The target is quinol monooxygenase YgiN from Pseudomonadota.

Target sequence: MFVVTVSIEVNAGQVDAFLPLMLQNARASLSSEPGCRQFDVYTNPERPEAVFLFEVYDSAAAFDAHLSSDHFKQFDRVTAEMIASKQVETFTEVQG

Starting antibody Fv, numbered sequentially along each chain: VH: EVHLVESGGALVKPGGSLKLSCAASGFTISGYSMSWVRQTPDKRLEWVATIRKDGPLKYYPDSVKGQFTISRDNAKNTLYLQMSSLKSEDTAMYYCSIKKNYVTKYWGQGTSVTVSS VL: DVLMTQTPLSLPVSLGDQASISCKSSQSVPEIYAAYAAEWYLQKPGQSPKLLVYKSSPDNSGVPDRFSGSGSGTDFTLKISRVEAEDLGTYYCFQIFADSDAFGGGTKLEIK

Backbone model:
Amino acid sequence: MFVVTVSIEVNAGQVDAFLPLMLQNARASLSSEPGCRQFDVYTNPERPEAVFLFEVYDSAAAFDAHLSSDHFKQFDRVTAEMIASKQVETFTEVQG
Amino acid sequence: EVHLVESGGALVKPGGSLKLSCAASGFTISGYSMSWVRQTPDKRLEWVATIRKDGPLKYYPDSVKGQFTISRDNAKNTLYLQMSSLKSEDTAMYYCSIKKNYVTKYWGQGTSVTVSS
Amino acid sequence: DVLMTQTPLSLPVSLGDQASISCKSSQSVPEIYAAYAAEWYLQKPGQSPKLLVYKSSPDNSGVPDRFSGSGSGTDFTLKISRVEAEDLGTYYCFQIFADSDAFGGGTKLEIK
């Protein structure tokens, strides 16, 4: 099991454009990647530009397959200029 | 007041090298992806390189991969294109461009590269 | 690399006509990305190409409502509902793909 969390700050005024693109990436990951178990997209009305991802993969290699996929690369190329900041964290151990 | 100014274009012999520069003013380039695009004498536009805002990712068409290297110096607010093993097909006006947001893109006036014996 | 085939090469019009320019790519693009990845440029004589963005433009983009773009998969179209004199020049389609970008070959919009 390989868990990825992503904290994204979207540029002011651009979340309405960004969110549908992220949801398409999430759907494509779940439907096209056998190693993608979960891909959740979270928002918070009190912080409208904040987007949080919780992703679960079978392995680190499955996450590498996600990063190499055409659907992720296309999403990444299109959304690059909408993102003010992004922090990625990975976890390999489940304790409970 | 975004301005992009390309320089370094010259007449060079086949097999030669050049380094193009694109100096930016009116904004800081560190937050933006930047590209080189060339226009050949027949007026076709060809994308030749892109560098991401976050630094390490670079993209090239197969025609120049291994031949051109895009780079940036955020402290000097400058984009570069290192060209080597130049061929007659590389003769073009070279433009730098920047996408300031997902719908706005600025171009410089270009610098001319001629590859001829 | 992705090929972009743009047609026609030359499009003679009278002012006030409708005009339609087509691009076909060798690689498919889902519609949701096309609105942000597919671009059209206009180059007037003696000038650099200028981005002509429609549906994704901010309020002060300067792109007239007579321009509209559509397409997904491999087929993309720019339409001009009523051609004006400032619309004359050469149009280029452009698209961002997973590992590359590509321009079409250009279409010269000119008076009959």
């Amino acid at each position: 099991m390989f868990v990825v969390t992503v904290s994204i700050e979207v540029n002011a005024g651009q979340v309405d454009a960004f969110l549908p693109l992220m949801l398409q990436n999430a759907r494509a990951s779940l439907s096209s990647e056998p190693g993608c178990r979960q891909f959740d997209v979270y928002t918070n009305p009190e912080r409208p530009e904040a987007v949080f991802l919780f992703e679960v993969y079978d392995s680190a290699a499955a996450f590498d397959a996600h990063l190499s996929s055409d659907h992720f690369k296309q999403f990444d190329r299109v959304t690059a200029e909408m993102i003010a900041s992004k922090q990625v964290e990975t976890f390999t151990e489940v304790q409970g | 007041e975004v301005h992009l100014v390309e320089s370094g274009g010259a007449l060079v012999k086949p097999g030669g090298s050049l380094k193009l520069s694109c100096a930016a003013s009116g904004f800081t380039i560190s937050g933006y992806s930047m590209s080189w695009v060339r226009q050949t004498p027949d007026k076709r536009l060809e994308w030749v390189a892109t560098i991401r805002k976050d630094g390490p990712l670079k993209y090239y068409p197969d025609s120049v991969k291994g031949q051109f290297t895009i780079s940036r110096d955020n402290a000097k607010n400058t984009l570069y294109l290192q060209m080597s093993s130049l061929k007659s097909e590389d003769t073009a006006m070279y433009y730098c461009s920047i996408k300031k947001n997902y719908v706005t893109k600025y171009w410089g006036q270009g610098t001319s590269v001629t590859v001829s014996s | 690399d992705v090929l972009m085939t743009q047609t026609p090469l030359s499009l003679p019009v009278s002012l006030g006509d409708q005009a339609s320019i087509s691009c076909k790519s060798s690689q498919s693009v889902p519609e949701i990305y096309a609105a942000y990845a597919a671009e059209w440029y206009l180059q007037k004589p003696g000038q650099s190409p200028k981005l002509l963005v429609y549906k994704s433009s901010p309020d002060n983009s300067g792109v007239p409502d007579r321009f509209s773009g559509s397409g997904s998969g491999t087929d993309f179209t720019l339409k001009i509902s009523r051609v004006e004199a400032e619309d004359l020049g050469t149009y280029y389609c452009f698209q961002i793909f997973a590992d590359s970008d590509a321009f079409g070959g250009g279409t010269k919009l000119e008076i009959k």

However plausible, the structures and binding effects described here are computed predictions, not measurements.

## Mutant 1

Heavy G31→R / light Y33→F is a poorer predicted binder than the starting design, which remains the incumbent. Heavy 31 only grazes target E81 either way. Light F33 still lies against target L21, Q24, Q74, F75 and V78, but light Y36 trades target V78 and M82 for P20. Losing the hydroxyl may shift the loop, though neither replacement is tested alone.

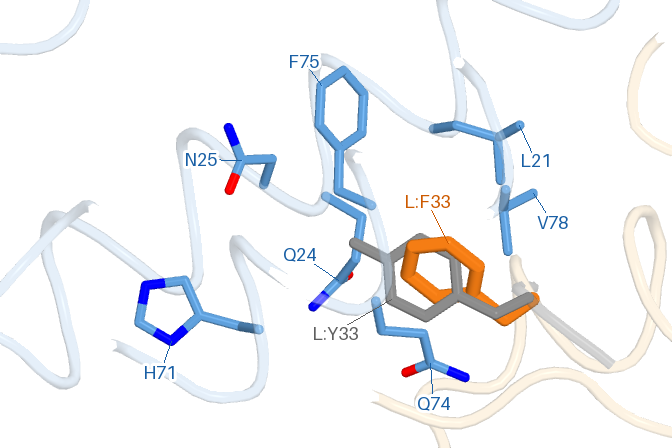
Light Y33→F near target L21, Q24 and F75, with the old side chain gray, the new orange and target residues blue. Only one of the repeated predictions is pictured each time, with dashes for its possible hydrogen bonds; the description keeps to bonds found in a majority of the models.

## Mutant 2

Heavy G31→R / heavy K53→Y is predicted to diminish binding. In CDR-H2, lysine hydrogen-bonds to the backbone of target A80 and I83; tyrosine engages only A80. Heavy R31 stays peripheral, and heavy S33 loses a hydrogen bond to target E81. The missing polar contacts may explain the decline.

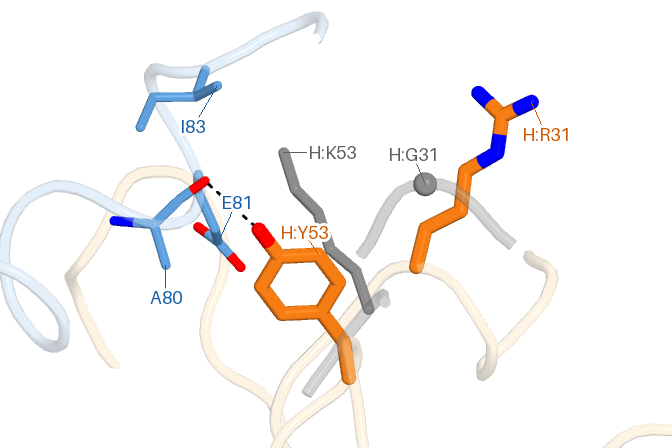
Heavy K53→Y / heavy G31→R beside target A80, E81 and I83.

## Mutant 3

Heavy S33→A / light V29→L gives a poorer predicted binder. The CDR-H1 serine holds target E81 through both backbone and hydroxyl, and alanine keeps neither bond. Light L29 gains packing against target Q74, apparently too little to compensate.

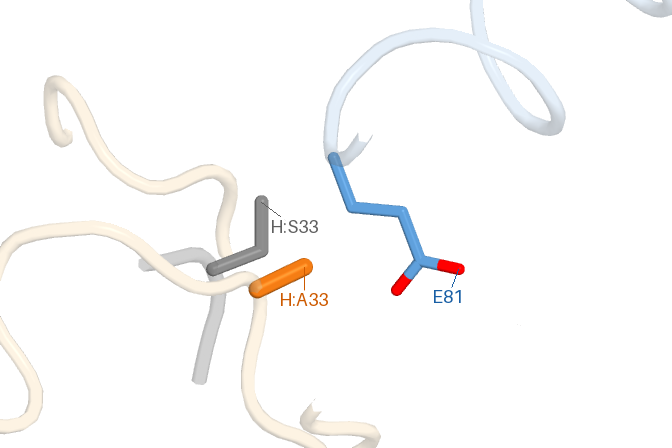
Heavy S33→A next to target E81.

## Mutant 4

Heavy K53→Y / heavy Y102→L / light Y33→F is predicted to diminish binding sharply. Heavy 53 gives up its hydrogen bonds and simply rests on target A80, while heavy S33 loses its bonds to target E81. Light 32 and 33 both release target Q24, although heavy L102 preserves contact with target Q14 and M82. Losses on both chains probably add up.

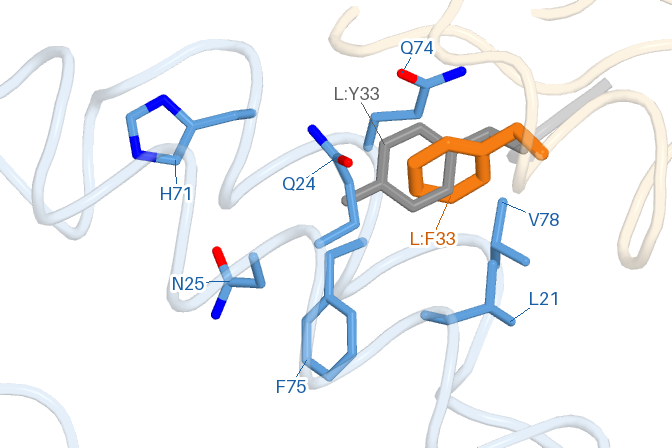
Light Y33→F among target L21, Q24, Q74 and V78.

## Mutant 5

Light Y33→S / light S100→G is a poorer predicted binder. The CDR-L1 tyrosine spans two helical stretches of the target, whereas serine scarcely reaches target L21. Light G100 adds a backbone hydrogen bond to target R77, which seems a small return for the ring's broad packing.

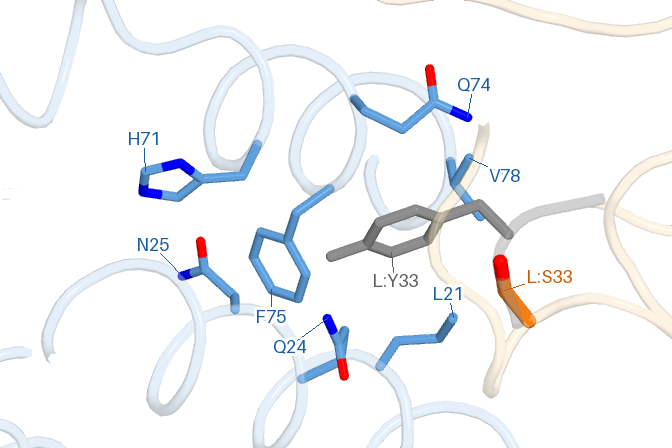
Light Y33→S facing target L21, Q74, F75 and V78.

## Mutant 6

Heavy N101→I / light I32→V / light A37→M leaves predicted binding about the same, so the incumbent stays. The shorter valine keeps target P20 and Q24 but loses L21, while the longer methionine settles against target Q74 and V78. Heavy 101 remains marginal. Gain and loss may cancel.

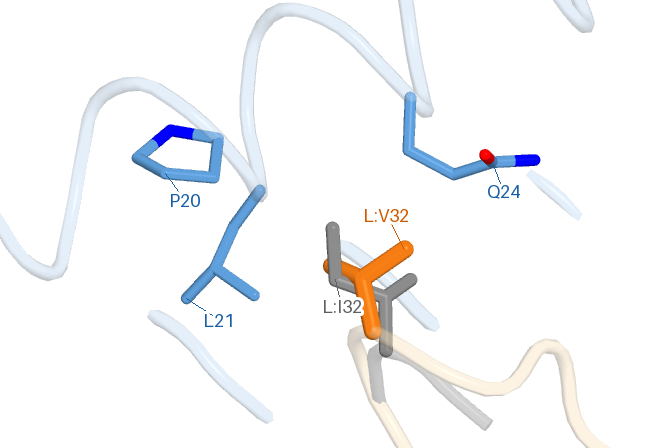
Light I32→V beside target P20, L21 and Q24.

## Mutant 7

Heavy Y32→L / heavy Y102→L / light D101→V is predicted to diminish binding. Valine cannot keep the CDR-L3 salt bridge to target R77, a likely cost. In CDR-H3, L102 retains target M82 but loses Q14, while heavy 32 still only brushes target E81.

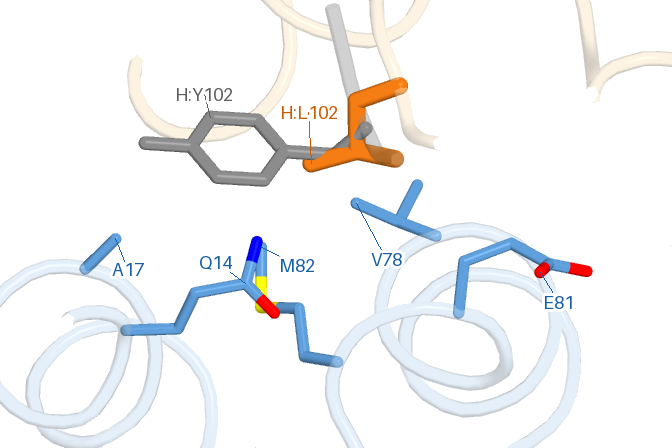
Heavy Y102→L near target Q14 and M82.

## Mutant 8

Heavy R52→Y / heavy Y102→D / light A98→G makes a poorer predicted binder. Heavy Y52 touches target D76 without the former salt bridge, and heavy D102 hydrogen-bonds to target Q14 but leaves M82. Light G98 exchanges packing on target D70 and K73 for a backbone bond to R77. The lost charge pair is a plausible cause, but is not isolated.

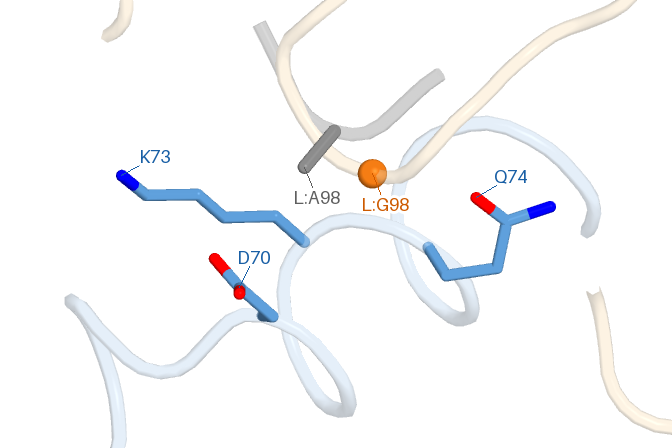
Light A98→G alongside target D70, K73 and Q74.

## Mutant 9

Heavy Y32→D / heavy K53→F / light I32→P is predicted to diminish binding. Heavy D32 puts a negative charge near target E81, heavy F53 cannot donate lysine's hydrogen bonds, and light P32 loses target L21. Any of the three could contribute.

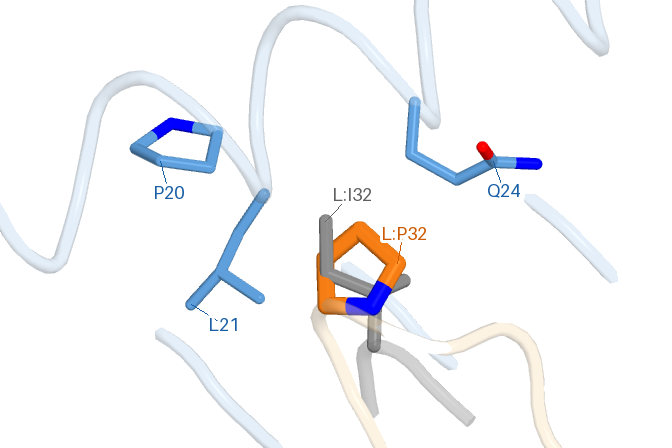
Light I32→P with target P20, L21 and Q24.

## Mutant 10

Heavy G31→R / heavy N101→S / light A38→F is a better predicted binder and becomes the incumbent. The old residues make little or no target contact, and the new ones make none that persists. Elsewhere, light F97 gains packing on target D70 and light A98 a backbone bond to target R77, while some other contacts disappear. An indirect effect on loop shape is possible, but the contacts do not clearly explain the gain.

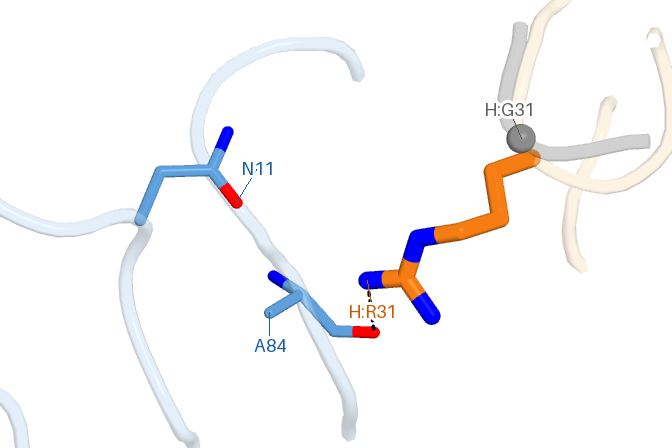
Heavy G31→R with target N11 and A84.

## Mutant 11

Heavy K53→R / heavy Y59→I makes little difference to predicted binding and is not kept. Arginine bonds to the backbone of target A80 as well as I83, where the incumbent's lysine reaches only I83. Perhaps offsetting this, isoleucine loses most of tyrosine's contact with target R77, and heavy S33 drops a bond to target E81.

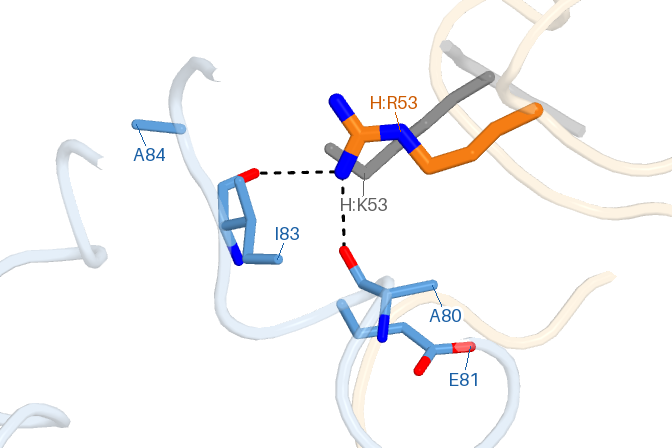
Heavy K53→R near target A80, E81 and I83.

## Mutant 12

Light V29→I / light I32→V / light A98→G is predicted to boost binding, and all three replacements carry forward. Light I29 still just skims target Q74, light V32 keeps target P20, L21 and Q24, and light P30 now meets Q24 too. Light G98 loses target K73 but retains its backbone bonds to Q74 and R77. CDR-L1 may sit more snugly, though no single replacement can be credited.

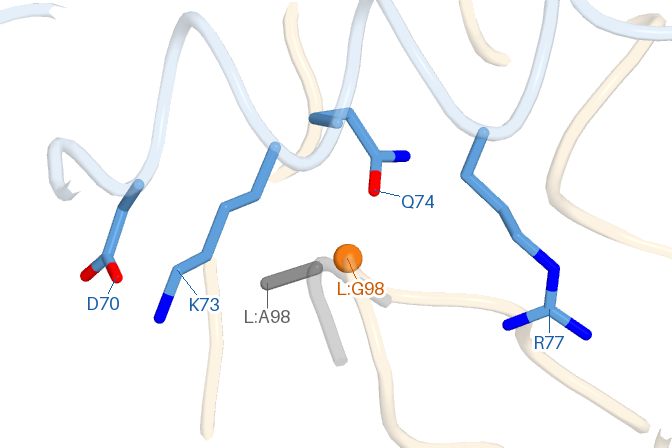
Light A98→G beside target K73, Q74 and R77.

## Mutant 13

Heavy R52→Y / light Y33→M / light I96→D is a far poorer predicted binder. The complex cannot be modelled reliably, so the new contacts are unknown. The replacements remove the charge paired with target D76, the ring spanning target L21 and F75, and a hydrophobic side chain against target R77. Losing all three may be too much.

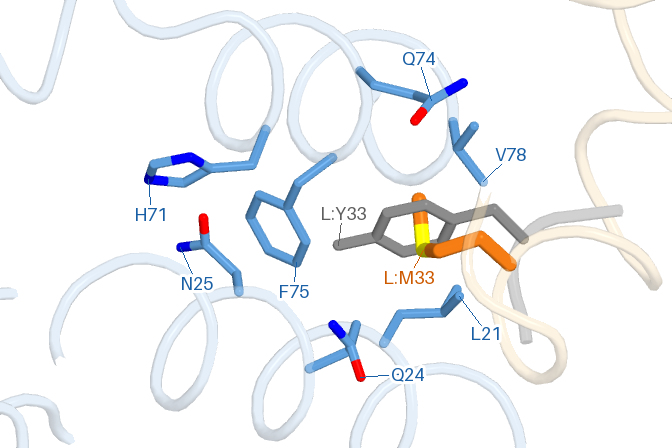
Light Y33→M with target L21, Q24, Q74 and F75.

## Mutant 14

Heavy S33→D / light G98→M / light D99→Q is predicted to diminish binding greatly. Heavy D33 loses serine's bonds to target E81, whose charge it shares. Neutral light Q99 touches target K73 but forms no salt bridge. Light M98 keeps its backbone bonds and adds packing on target D70, K73 and Q74, so the polar losses look the likelier cause.

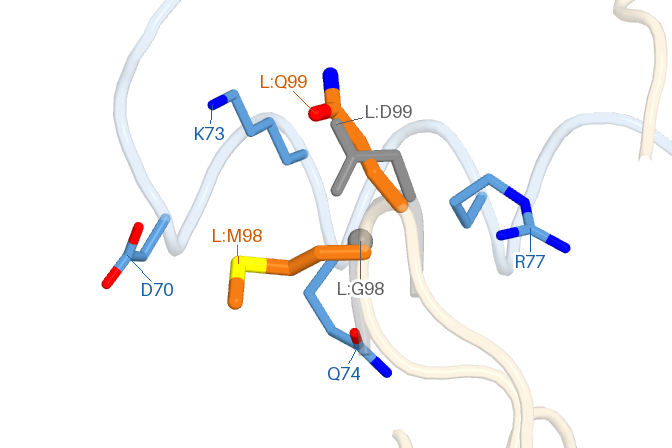
Light G98→M / light D99→Q along target D70, K73, Q74 and R77.

## Mutant 15

Heavy S33→N / light I29→L / light G98→D yields a much poorer predicted binder. Asparagine, though polar, also loses the bonds to target E81. Light D98 brings a probably repulsive charge near target D70 and loses its backbone bond to R77. Light 29 stays at the fringe of target Q74.

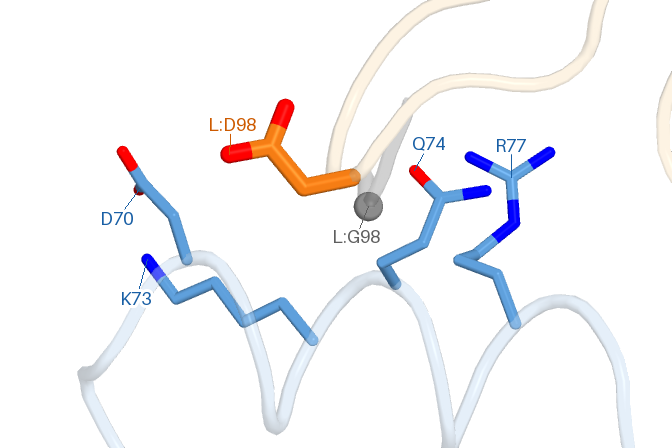
Light G98→D near target D70, K73 and R77.

## Mutant 16

Light G98→A / light D101→E is predicted to boost binding and becomes the incumbent. The restored methyl group meets target D70 and K73, with both backbone bonds intact. Glutamate keeps the salt bridge to target R77, and light D99 adds packing on target K73. Closer packing, the longer acid or both may be responsible.

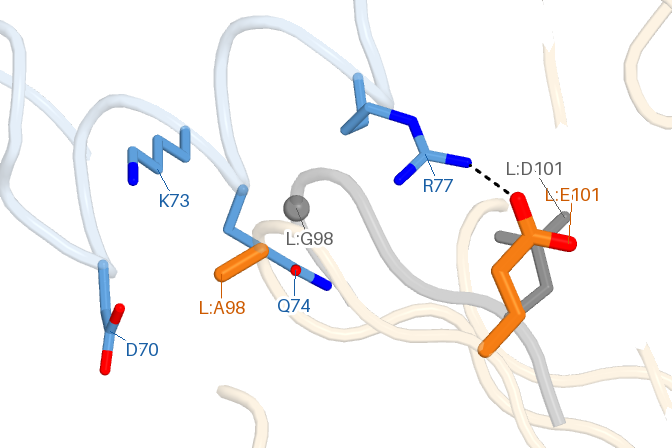
Light G98→A / light D101→E with target D70, K73, Q74 and R77.

## Overall best

Mutant 16 is the best design and a far better predicted binder than the start. It carries heavy G31→R / heavy N101→S / light V29→I / light I32→V / light A38→F / light D101→E.

Final sequence: VH: EVHLVESGGALVKPGGSLKLSCAASGFTISRYSMSWVRQTPDKRLEWVATIRKDGPLKYYPDSVKGQFTISRDNAKNTLYLQMSSLKSEDTAMYYCSIKKSYVTKYWGQGTSVTVSS VL: DVLMTQTPLSLPVSLGDQASISCKSSQSIPEVYAAYAFEWYLQKPGQSPKLLVYKSSPDNSGVPDRFSGSGSGTDFTLKISRVEAEDLGTYYCFQIFADSEAFGGGTKLEIK

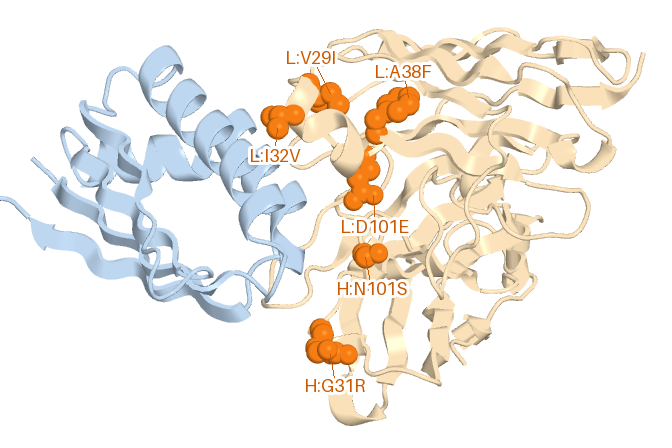
The final complex, with the target pale blue, the binder pale orange and side chains that differ from the start as orange spheres.

## What the predictions favor

The light chain carries most of the modelled interface. In CDR-L1, the predictions favor an aliphatic residue at light 32 and tyrosines at light 33 and 36, covering the helical surface around target L21, F75 and V78. In CDR-L3, they favor backbone hydrogen bonds from light I96 and a small residue at light 98, with acids at light 99 and 101 pairing with target K73 and R77.

On the heavy chain, they favor R52 opposite target D76, lysine or arginine at 53 near target A80, and serine at 33, although its bonds to target E81 are absent from the final model.

The changes to avoid are acids beside target D70 or E81, aromatics at heavy 53, removal of salt bridges, and replacement of heavy S33, heavy Y102 or light Y33. Every mutant combines replacements, so these preferences remain inferences.